The binder covers an exposed β-strand edge of its target, a DUF4156 domain-containing protein from Alteromonadales, together with a helix on one side of that strand and the face of the sheet on the other.

Target sequence: MHKFRFVALFILMIVGCEDKLPEISTCYGSITEGTIWVSISADNRVSIGDSIFSEQLLNKKYNAVKQTCESVVVIVQAEQLAKHKIVYDTVKLIESLNFKVSH

Starting sequence of the 91-residue minibinder: NFAYNVIMLIMLKRGRRARARIYIDEDDPRRVRRIVLRIVRIVFRIMRRLEDYENLDFDINVDVDDDGIRIYVYIYDDDGNLLDSFTIRLN

Here is the predicted structure of the unmutated complex.
């Protein structure tokens, strides 16, 4: 009869595990623009999907999307409480990489 | 009252680029994502119309209320000159 408490606790843990934005979208058919999402959390963690953001990771994702897409859009979504300096520095890094990989 | 700051960096062939600063007065991250993806399509449509510009800068403000979504778009060249501005309404 009281096994429901253990089951309910386990269900709550399962329900709470998925709230991530997709990291990339590639192109197929009539879709010509690909996207890469860079998230900046309120605790100032910068990520692409589940991975810690880095220049190398972004470049790898850019090259993967560019294989099928005419255009690549890097979308930086920052939570309201993220530090402005971290948002600014992240955007500047991404802008510098766009020159290097635009081939 | 919550808001998202979204910065969109767009790379095209032959060095064409755009940047969009998007302010969205919305606290549901799924709705923010849907709005941003619709803005991507709008920005690309504008970039096709303004094909002579190598660099475009967009300032975009999104008002979300009970009547729908209003998108205020301001478009600048790389010298800071306003090229166009308009409002789009979504249901």
């Amino acid at each position: 009869m009281h096994k429901f408490r253990f089951v309910a606790l386990f269900i709550l843990m399962i329900v709470g595990c998925e709230d991530k934005l997709p990291e990339i979208s590639t192109c197929y058919g009539s879709i010509t623009e690909g996207t890469i999402w860079v998230s900046i959390s309120a605790d100032n963690r910068v990520s692409i999907g589940d991975s810690i953001f880095s220049e190398q990771l972004l470049n790898k994702k850019y090259n993967a999307v560019k294989q099928t897409c005419e255009s690549v859009v890097v979308i930086v979504q920052a939570e309201q409480l993220a530090k402005h300096k971290i948002v600014y520095d992240t955007v500047k890094l991404i802008e510098s990489l766009n020159f290097k990989v635009s081939h | 009252n919550f808001a998202y700051n979204v910065i969109m960096l767009i790379m095209l062939k032959r060095g064409r680029r755009a940047r969009a600063r998007i302010y969205i007065d919305e606290d549901d991250p799924r709705r923010v994502r849907r709005i941003v993806l619709r803005i991507v399509r709008i920005v690309f449509r504008i970039m096709r119309r303004l094909e002579d510009y190598e660099n475009l800068d967009f300032d975009i403000n999104v008002d979300v209320d009970d009547d729908g979504i209003r998108i205020y778009v301001y478009i600048y060249d790389d010298d800071g000159n306003l090229l166009d501005s308009f409002t789009i309404r979504l249901n």

Initially, the binder's first strand pairs with target Val72 to Ala78, while its first helix lies across the sheet near target Trp37. All structures are modelled, and effects on binding are judged by computation rather than measured. Each candidate is made from and compared with the reference, the best design so far. Substitutions always refer to the binder.

## Candidate 1

Ile7Lys with Phe44Tyr is predicted to be harmful. Lys7 retains the backbone hydrogen bond to target Val76 but places a charge against hydrophobic Val91. Tyr44 hydrogen-bonds to target Ser71, where phenylalanine simply packed. Partial burial of the lysine is a plausible cost, although the substitutions are not separated.

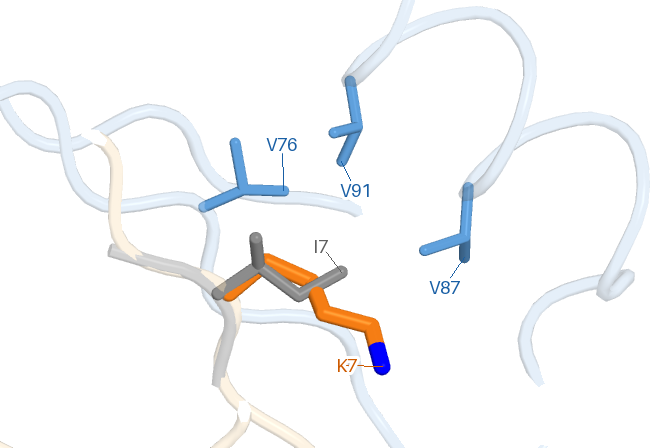
Ile7Lys near target Val76, Val87 and Val91, with the old side chain gray, the new one orange and target residues blue. In every panel, a dashed line is a polar contact in that particular model; a bond that most other predictions lack is treated as absent in the text.

## Candidate 2

The candidate carrying Asn5Asp, Arg17Trp and Phe44Leu ranks level with the reference. Asp5 preserves the backbone bond to target Ala78, and Trp17 rests on Asn98, whereas arginine only grazed Phe99. Leu44 keeps target Glu33 but loses Ser71 and Val73, while binder Arg41 gains a salt bridge to Glu33. Gains and losses may cancel.

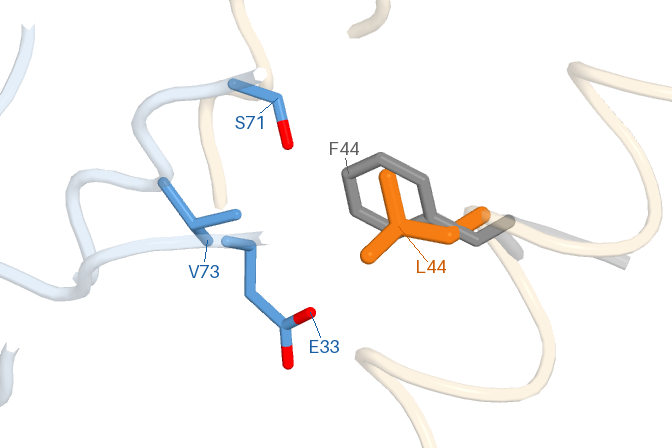
Phe44Leu with target Glu33, Ser71 and Val73.

## Candidate 3

Leu12Phe with Leu50Tyr ranks better and becomes the reference. Phe12 lies against target Ser71, as leucine did, and loop position 50 has no persistent target contact before or after. Binder Met8 moves from target Val73 to Ile75, and Phe44 loses Glu33. These contacts do not clearly explain the gain.

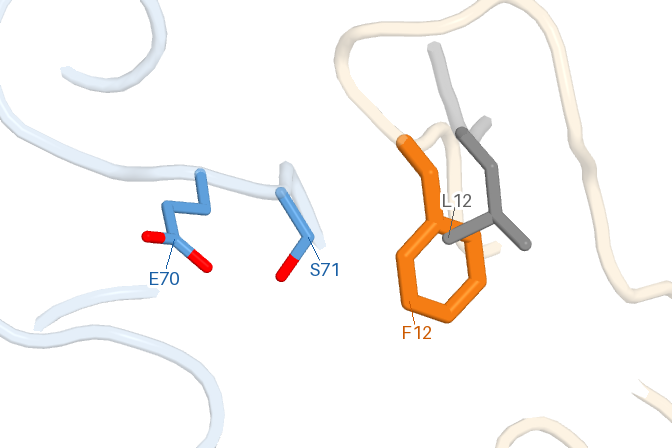
Leu12Phe with target Glu70 and Ser71.

## Candidate 4

Together, Met8Asp, Lys13His and Tyr53Glu are predicted to be helpful, and all are carried forward. The pose shifts, with the binder's first strand slipping by one residue. Met8 lay on target Ile75, but Asp8 takes over the backbone bond to Val76 and the contact with Val91. Binder Ile10 now pairs with target Val74, and Phe12 pairs with Val72 while nestling against Tyr62 and Phe99. Binder Leu9 turns toward target Val73 and Ile75, and Asn5 releases Ala78.

His13 still touches target Glu70 but exchanges lysine's backbone bond there for a hydrogen bond to Ser71. Position 53 stays out of contact. The new register may help by giving Phe12 aromatic neighbours, though no single substitution can be credited.

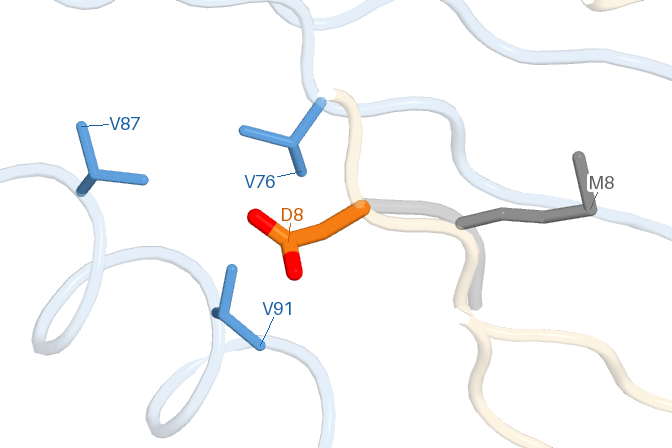
Met8Asp with target Val76, Val87 and Val91, the old binder laid onto the new pose.

## Candidate 5

Arg17Gln with Phe44Gln is predicted to be harmless but brings no gain. Gln17 gives up arginine's hydrogen bonds to the backbone of target Glu95 and Leu97. Gln44 trades packing on target Glu33, Ser71 and Val73 for hydrogen bonds to Thr32 and Glu33, suggesting that this partly polar patch accepts either chemistry.

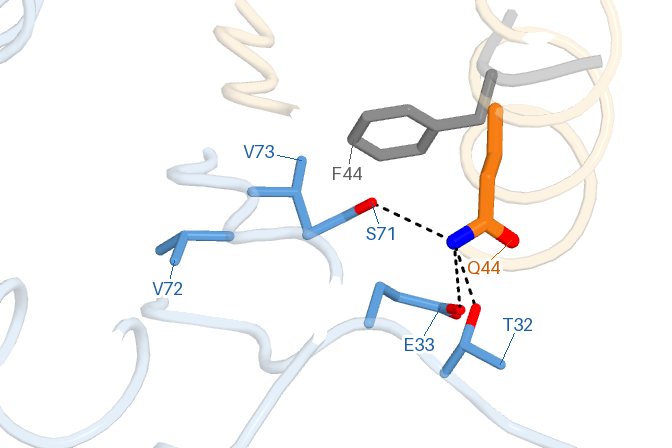
Phe44Gln with target Thr32, Glu33, Ser71, Val72 and Val73.

## Candidate 6

Ile10Leu with Met11Pro leaves the ranking essentially unchanged. Leu10 reproduces isoleucine's backbone bond to target Val74 and its packing on Val91, Ile94 and Glu95. Pro11 touches target Val73 as methionine did. Proline lacks an amide hydrogen, but is probably tolerated because the backbone bonds to the target come from its neighbours.

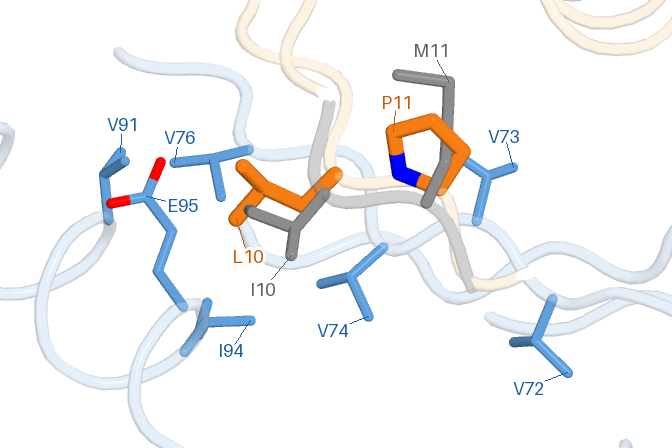
Ile10Leu and Met11Pro with target Val72 to Val74, Val76, Val91, Ile94 and Glu95.

## Candidate 7

Combining Tyr4Met, Phe12Leu and His13Tyr is expected neither to help nor to hurt. Leu12 maintains the contacts with target Tyr62 and Phe99, so an aromatic ring appears dispensable here. Tyr13 leans on target Glu70 and Ser71 without histidine's hydrogen bond. Met4 just brushes target Gln80 from a previously detached position.

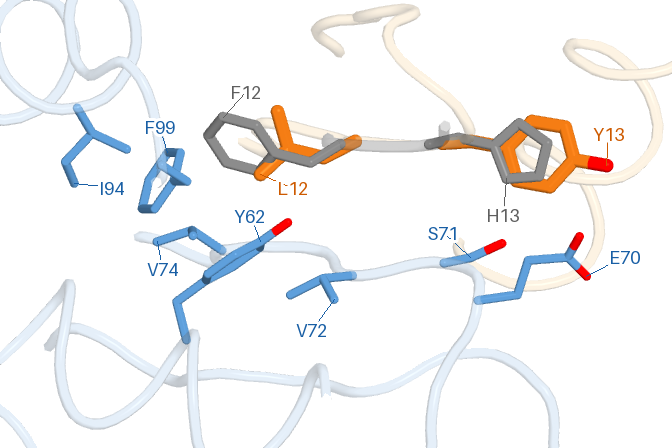
Phe12Leu and His13Tyr with target Tyr62, Glu70 to Val72, Val74, Ile94 and Phe99.

## Candidate 8

With Tyr4Met, Phe12Met and Leu37Met, the design ranks about the same as the reference. Met12 leaves target Tyr62 and Phe99 for Asn98, Val101 and Ser102, keeping its backbone bond to Val72. Met37 adds target Thr35 to the Trp37 contact, and Met4 makes no lasting contact. Flexible methionine seems able to find alternative packing.

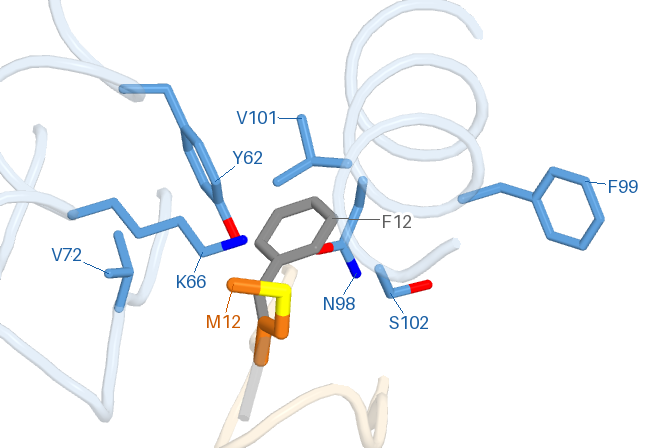
Phe12Met with target Tyr62, Lys66, Val72, Asn98, Phe99, Val101 and Ser102.

## Candidate 9

Asp8Met with Phe12Leu is predicted to be neutral. Met8 keeps aspartate's backbone bond to target Val76 and its Val91 contact, so the shifted register persists without aspartate. Leu12 settles against target Leu97 and Asn98 instead of Tyr62 and Phe99, again suggesting latitude for sizeable hydrophobic residues.

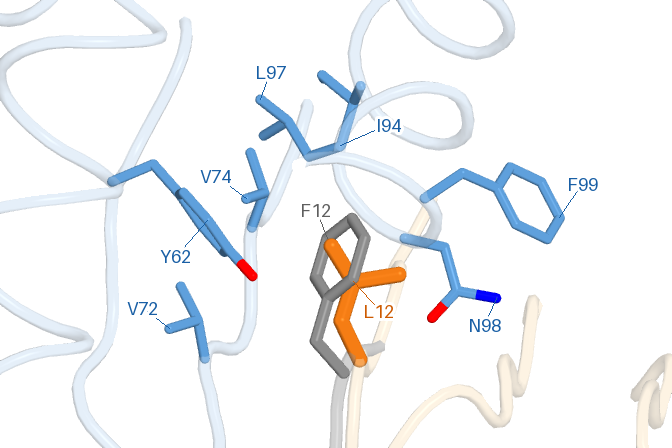
Phe12Leu with target Tyr62, Val72, Val74, Ile94 and Leu97 to Phe99.

## Candidate 10

Asp8Val with Phe44Trp is expected to give a weaker binder. Val8 retains the contacts with target Val76 and Val91. Trp44 hydrogen-bonds to target Thr32 but abandons Glu33, Ser71 and Val73, and binder Leu9 loses Ile75. Since leucine and glutamine were tolerated at position 44, excess bulk may be the problem, though Val8 could contribute.

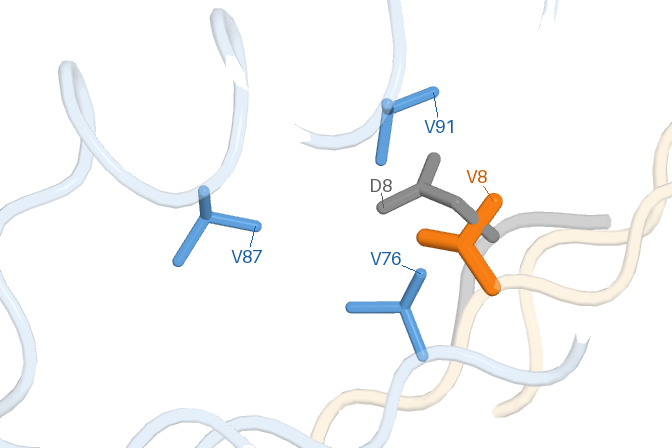
Asp8Val with target Val76, Val87 and Val91.

## Candidate 11

Asp8Leu with Leu9Phe ranks far worse. Leu8 holds the backbone bond to target Val76 but loses Val91. Phe9 occupies leucine's site on target Val73 and Ile75, while binder Phe44 loses Val73. The ring may crowd the space between the binder's helix and the target's sheet, but its effect is not isolated.

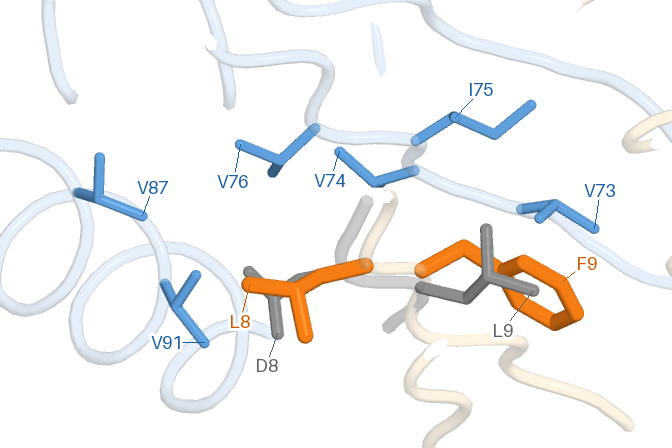
Asp8Leu and Leu9Phe with target Val73 to Val76, Val87 and Val91.

## Candidate 12

Tyr4Asn with Gly15Asp makes no appreciable difference to the ranking. Neither loop position engages the target steadily before or after, which probably explains the tolerance. Binder Arg14 gains a backbone bond to target Glu70 without evident benefit.

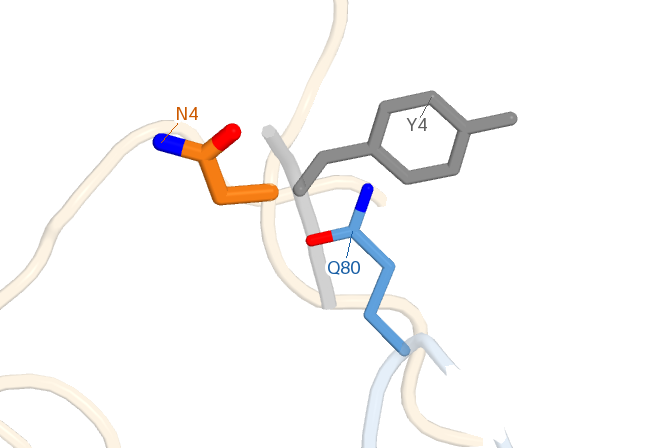
Tyr4Asn with target Gln80.

## Candidate 13

His13Ala with Arg14Pro is expected to be a stronger binder and becomes the reference. Ala13 only skims target Ser71, giving up histidine's hydrogen bond and Glu70 contact. Pro14 packs against target Glu70 in place of arginine's salt bridge, and binder Phe12 additionally reaches Ile94. Exposed polar interactions often contribute little, and proline may steady the loop at the strand's end, though either substitution could be responsible.

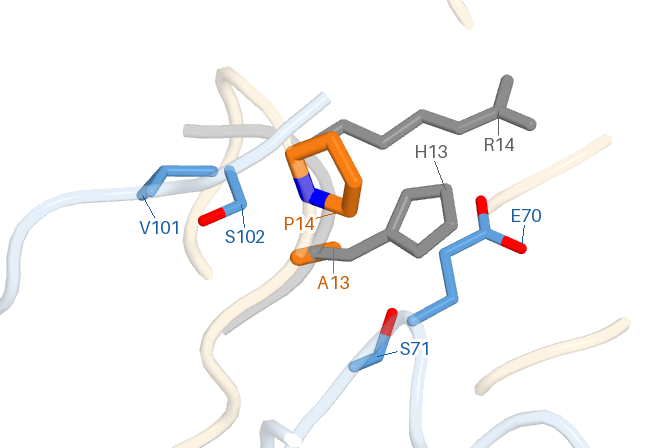
Arg14Pro and His13Ala with target Glu70, Ser71, Val101 and Ser102.

## Candidate 14

Ile10Met, Phe12Asn and Phe44Leu together are predicted to be very harmful. Met10 adds target Val76 and Val91 to isoleucine's contacts, while Leu44 retains only Glu33. Asn12 keeps target Tyr62 and the Val72 backbone bond but loses Ile94 and Phe99. Because Leu44 was tolerated earlier, a small polar residue in this hydrophobic pocket is the likelier cause.

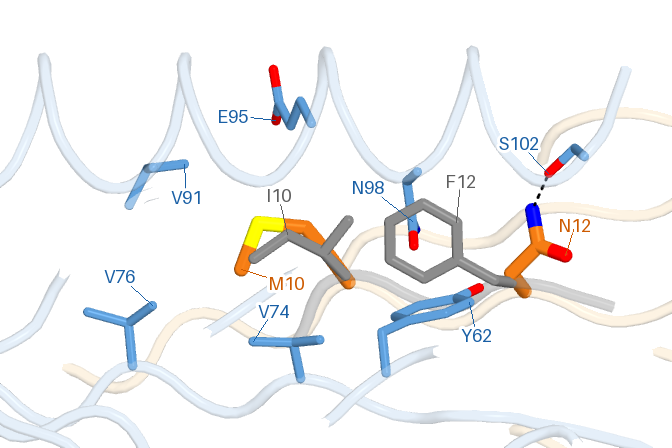
Ile10Met and Phe12Asn with target Tyr62, Val74, Val76, Val91, Glu95, Asn98 and Ser102.

## Candidate 15

The combination of Phe12Ala, Val32Glu and Arg33Lys ranks worse. Ala12 preserves the backbone bond but no longer reaches target Tyr62, Ile94 or Phe99. Glu32 hydrogen-bonds to target Gln77, which valine scarcely touched, and Lys33 keeps Leu21 and Trp37 but loses Pro22. The vacated pocket plausibly outweighs the new bond.

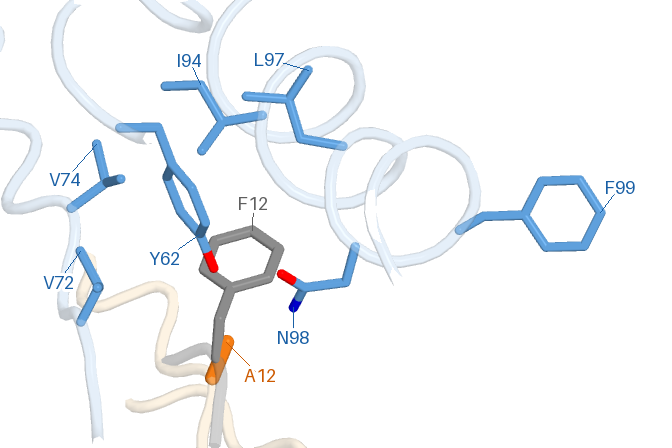
Phe12Ala with target Tyr62, Val72, Val74, Ile94 and Leu97 to Phe99.

## Candidate 16

Phe12Met with Val40Leu is expected to hurt considerably. Met12 stays on target Tyr62 but exchanges Ile94 and Phe99 for Val74 and Asn98. Leu40 touches target Val73 as valine did, while binder Pro14 and Arg17 lose their target contacts. Met12 was tolerated in candidate 8, so crowding by Leu40 is a reasonable suspicion, although the reference has since changed.

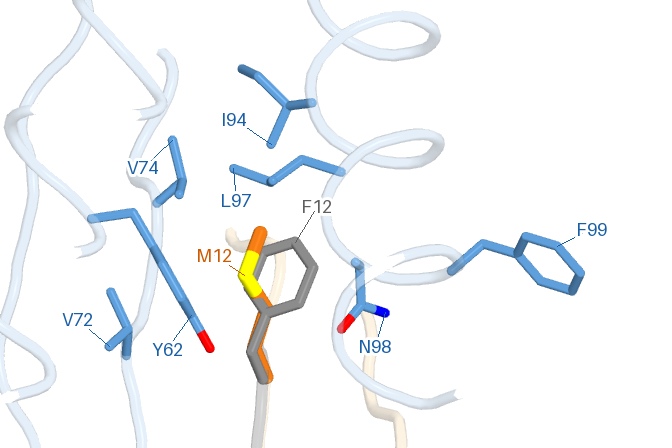
Phe12Met with target Tyr62, Val72, Val74, Ile94 and Leu97 to Phe99.

## Candidate 17

Leu9Tyr with Arg48Gln is predicted to give a much weaker binder. Tyr9 keeps target Val73 but loses Ile75, and binder Phe44 parts from Ser71 and Val73. Gln48 forfeits only a marginal contact with target Thr32. As in candidate 11, a ring at position 9 seems to disturb the neighbouring helix's packing.

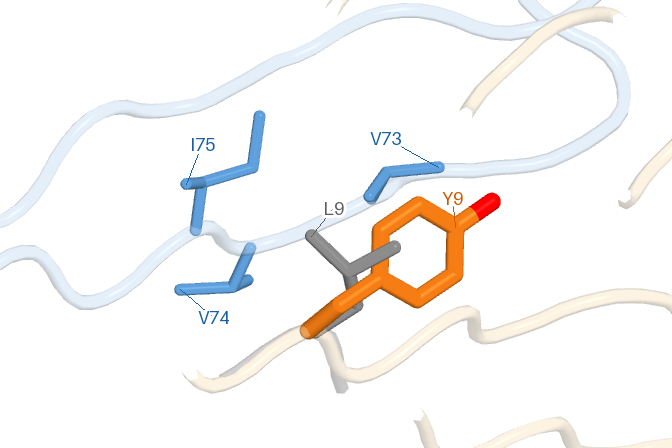
Leu9Tyr with target Val73, Val74 and Ile75.

## Candidate 18

Asp8Met with Phe12Asp ranks far below the reference. Met8 preserves the contacts with target Val76 and Val91, as it did harmlessly in candidate 9. Asp12 hydrogen-bonds to target Tyr62 but gives up packing on Tyr62, Ile94 and Phe99. That bond is unlikely to repay the cost of placing a carboxylate among hydrophobic side chains.

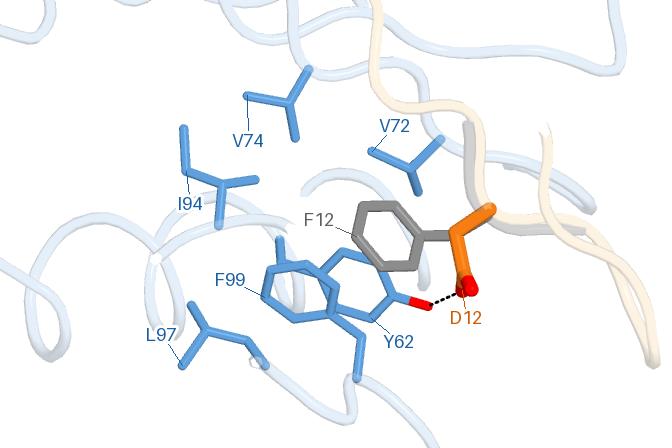
Phe12Asp with target Tyr62, Val72, Val74, Ile94, Leu97 and Phe99.

## What the predictions favor

The best design is candidate 13, which ranks far better than the start and has a confidently predicted interface. It carries Met8Asp, Leu12Phe, Lys13Ala, Arg14Pro, Leu50Tyr and Tyr53Glu.

Final sequence: NFAYNVIDLIMFAPGRRARARIYIDEDDPRRVRRIVLRIVRIVFRIMRRYEDEENLDFDINVDVDDDGIRIYVYIYDDDGNLLDSFTIRLN

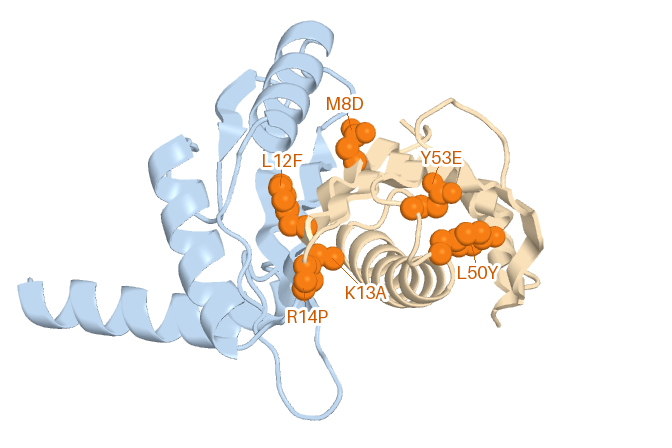
The whole final complex, with the target pale blue, the binder pale orange and side chains that differ from the start as orange spheres.

The predictions favor a binder strand whose positions 8, 10 and 12 pair with the backbone of target Val76, Val74 and Val72. Position 8 accepts aspartate or methionine, position 10 suits isoleucine or leucine against target Ile94 and Glu95, and position 12 prefers a large hydrophobic residue near Tyr62, Ile94 and Phe99. Alanine and proline at positions 13 and 14 are favored as a pair over the polar residues they replace.

On the sheet's face, the favored arrangement places binder Leu9, Val40 and Phe44 around target Val73, with Arg33, Val36 and Leu37 on target Trp37. Binder Arg19 adds a salt bridge to target Glu95, though its contribution is untested. The predictions argue against small or polar residues at position 12 and aromatic rings at position 9, and more tentatively against enlarging positions 40 or 44. Each of these cautions rests on substitutions made in combination.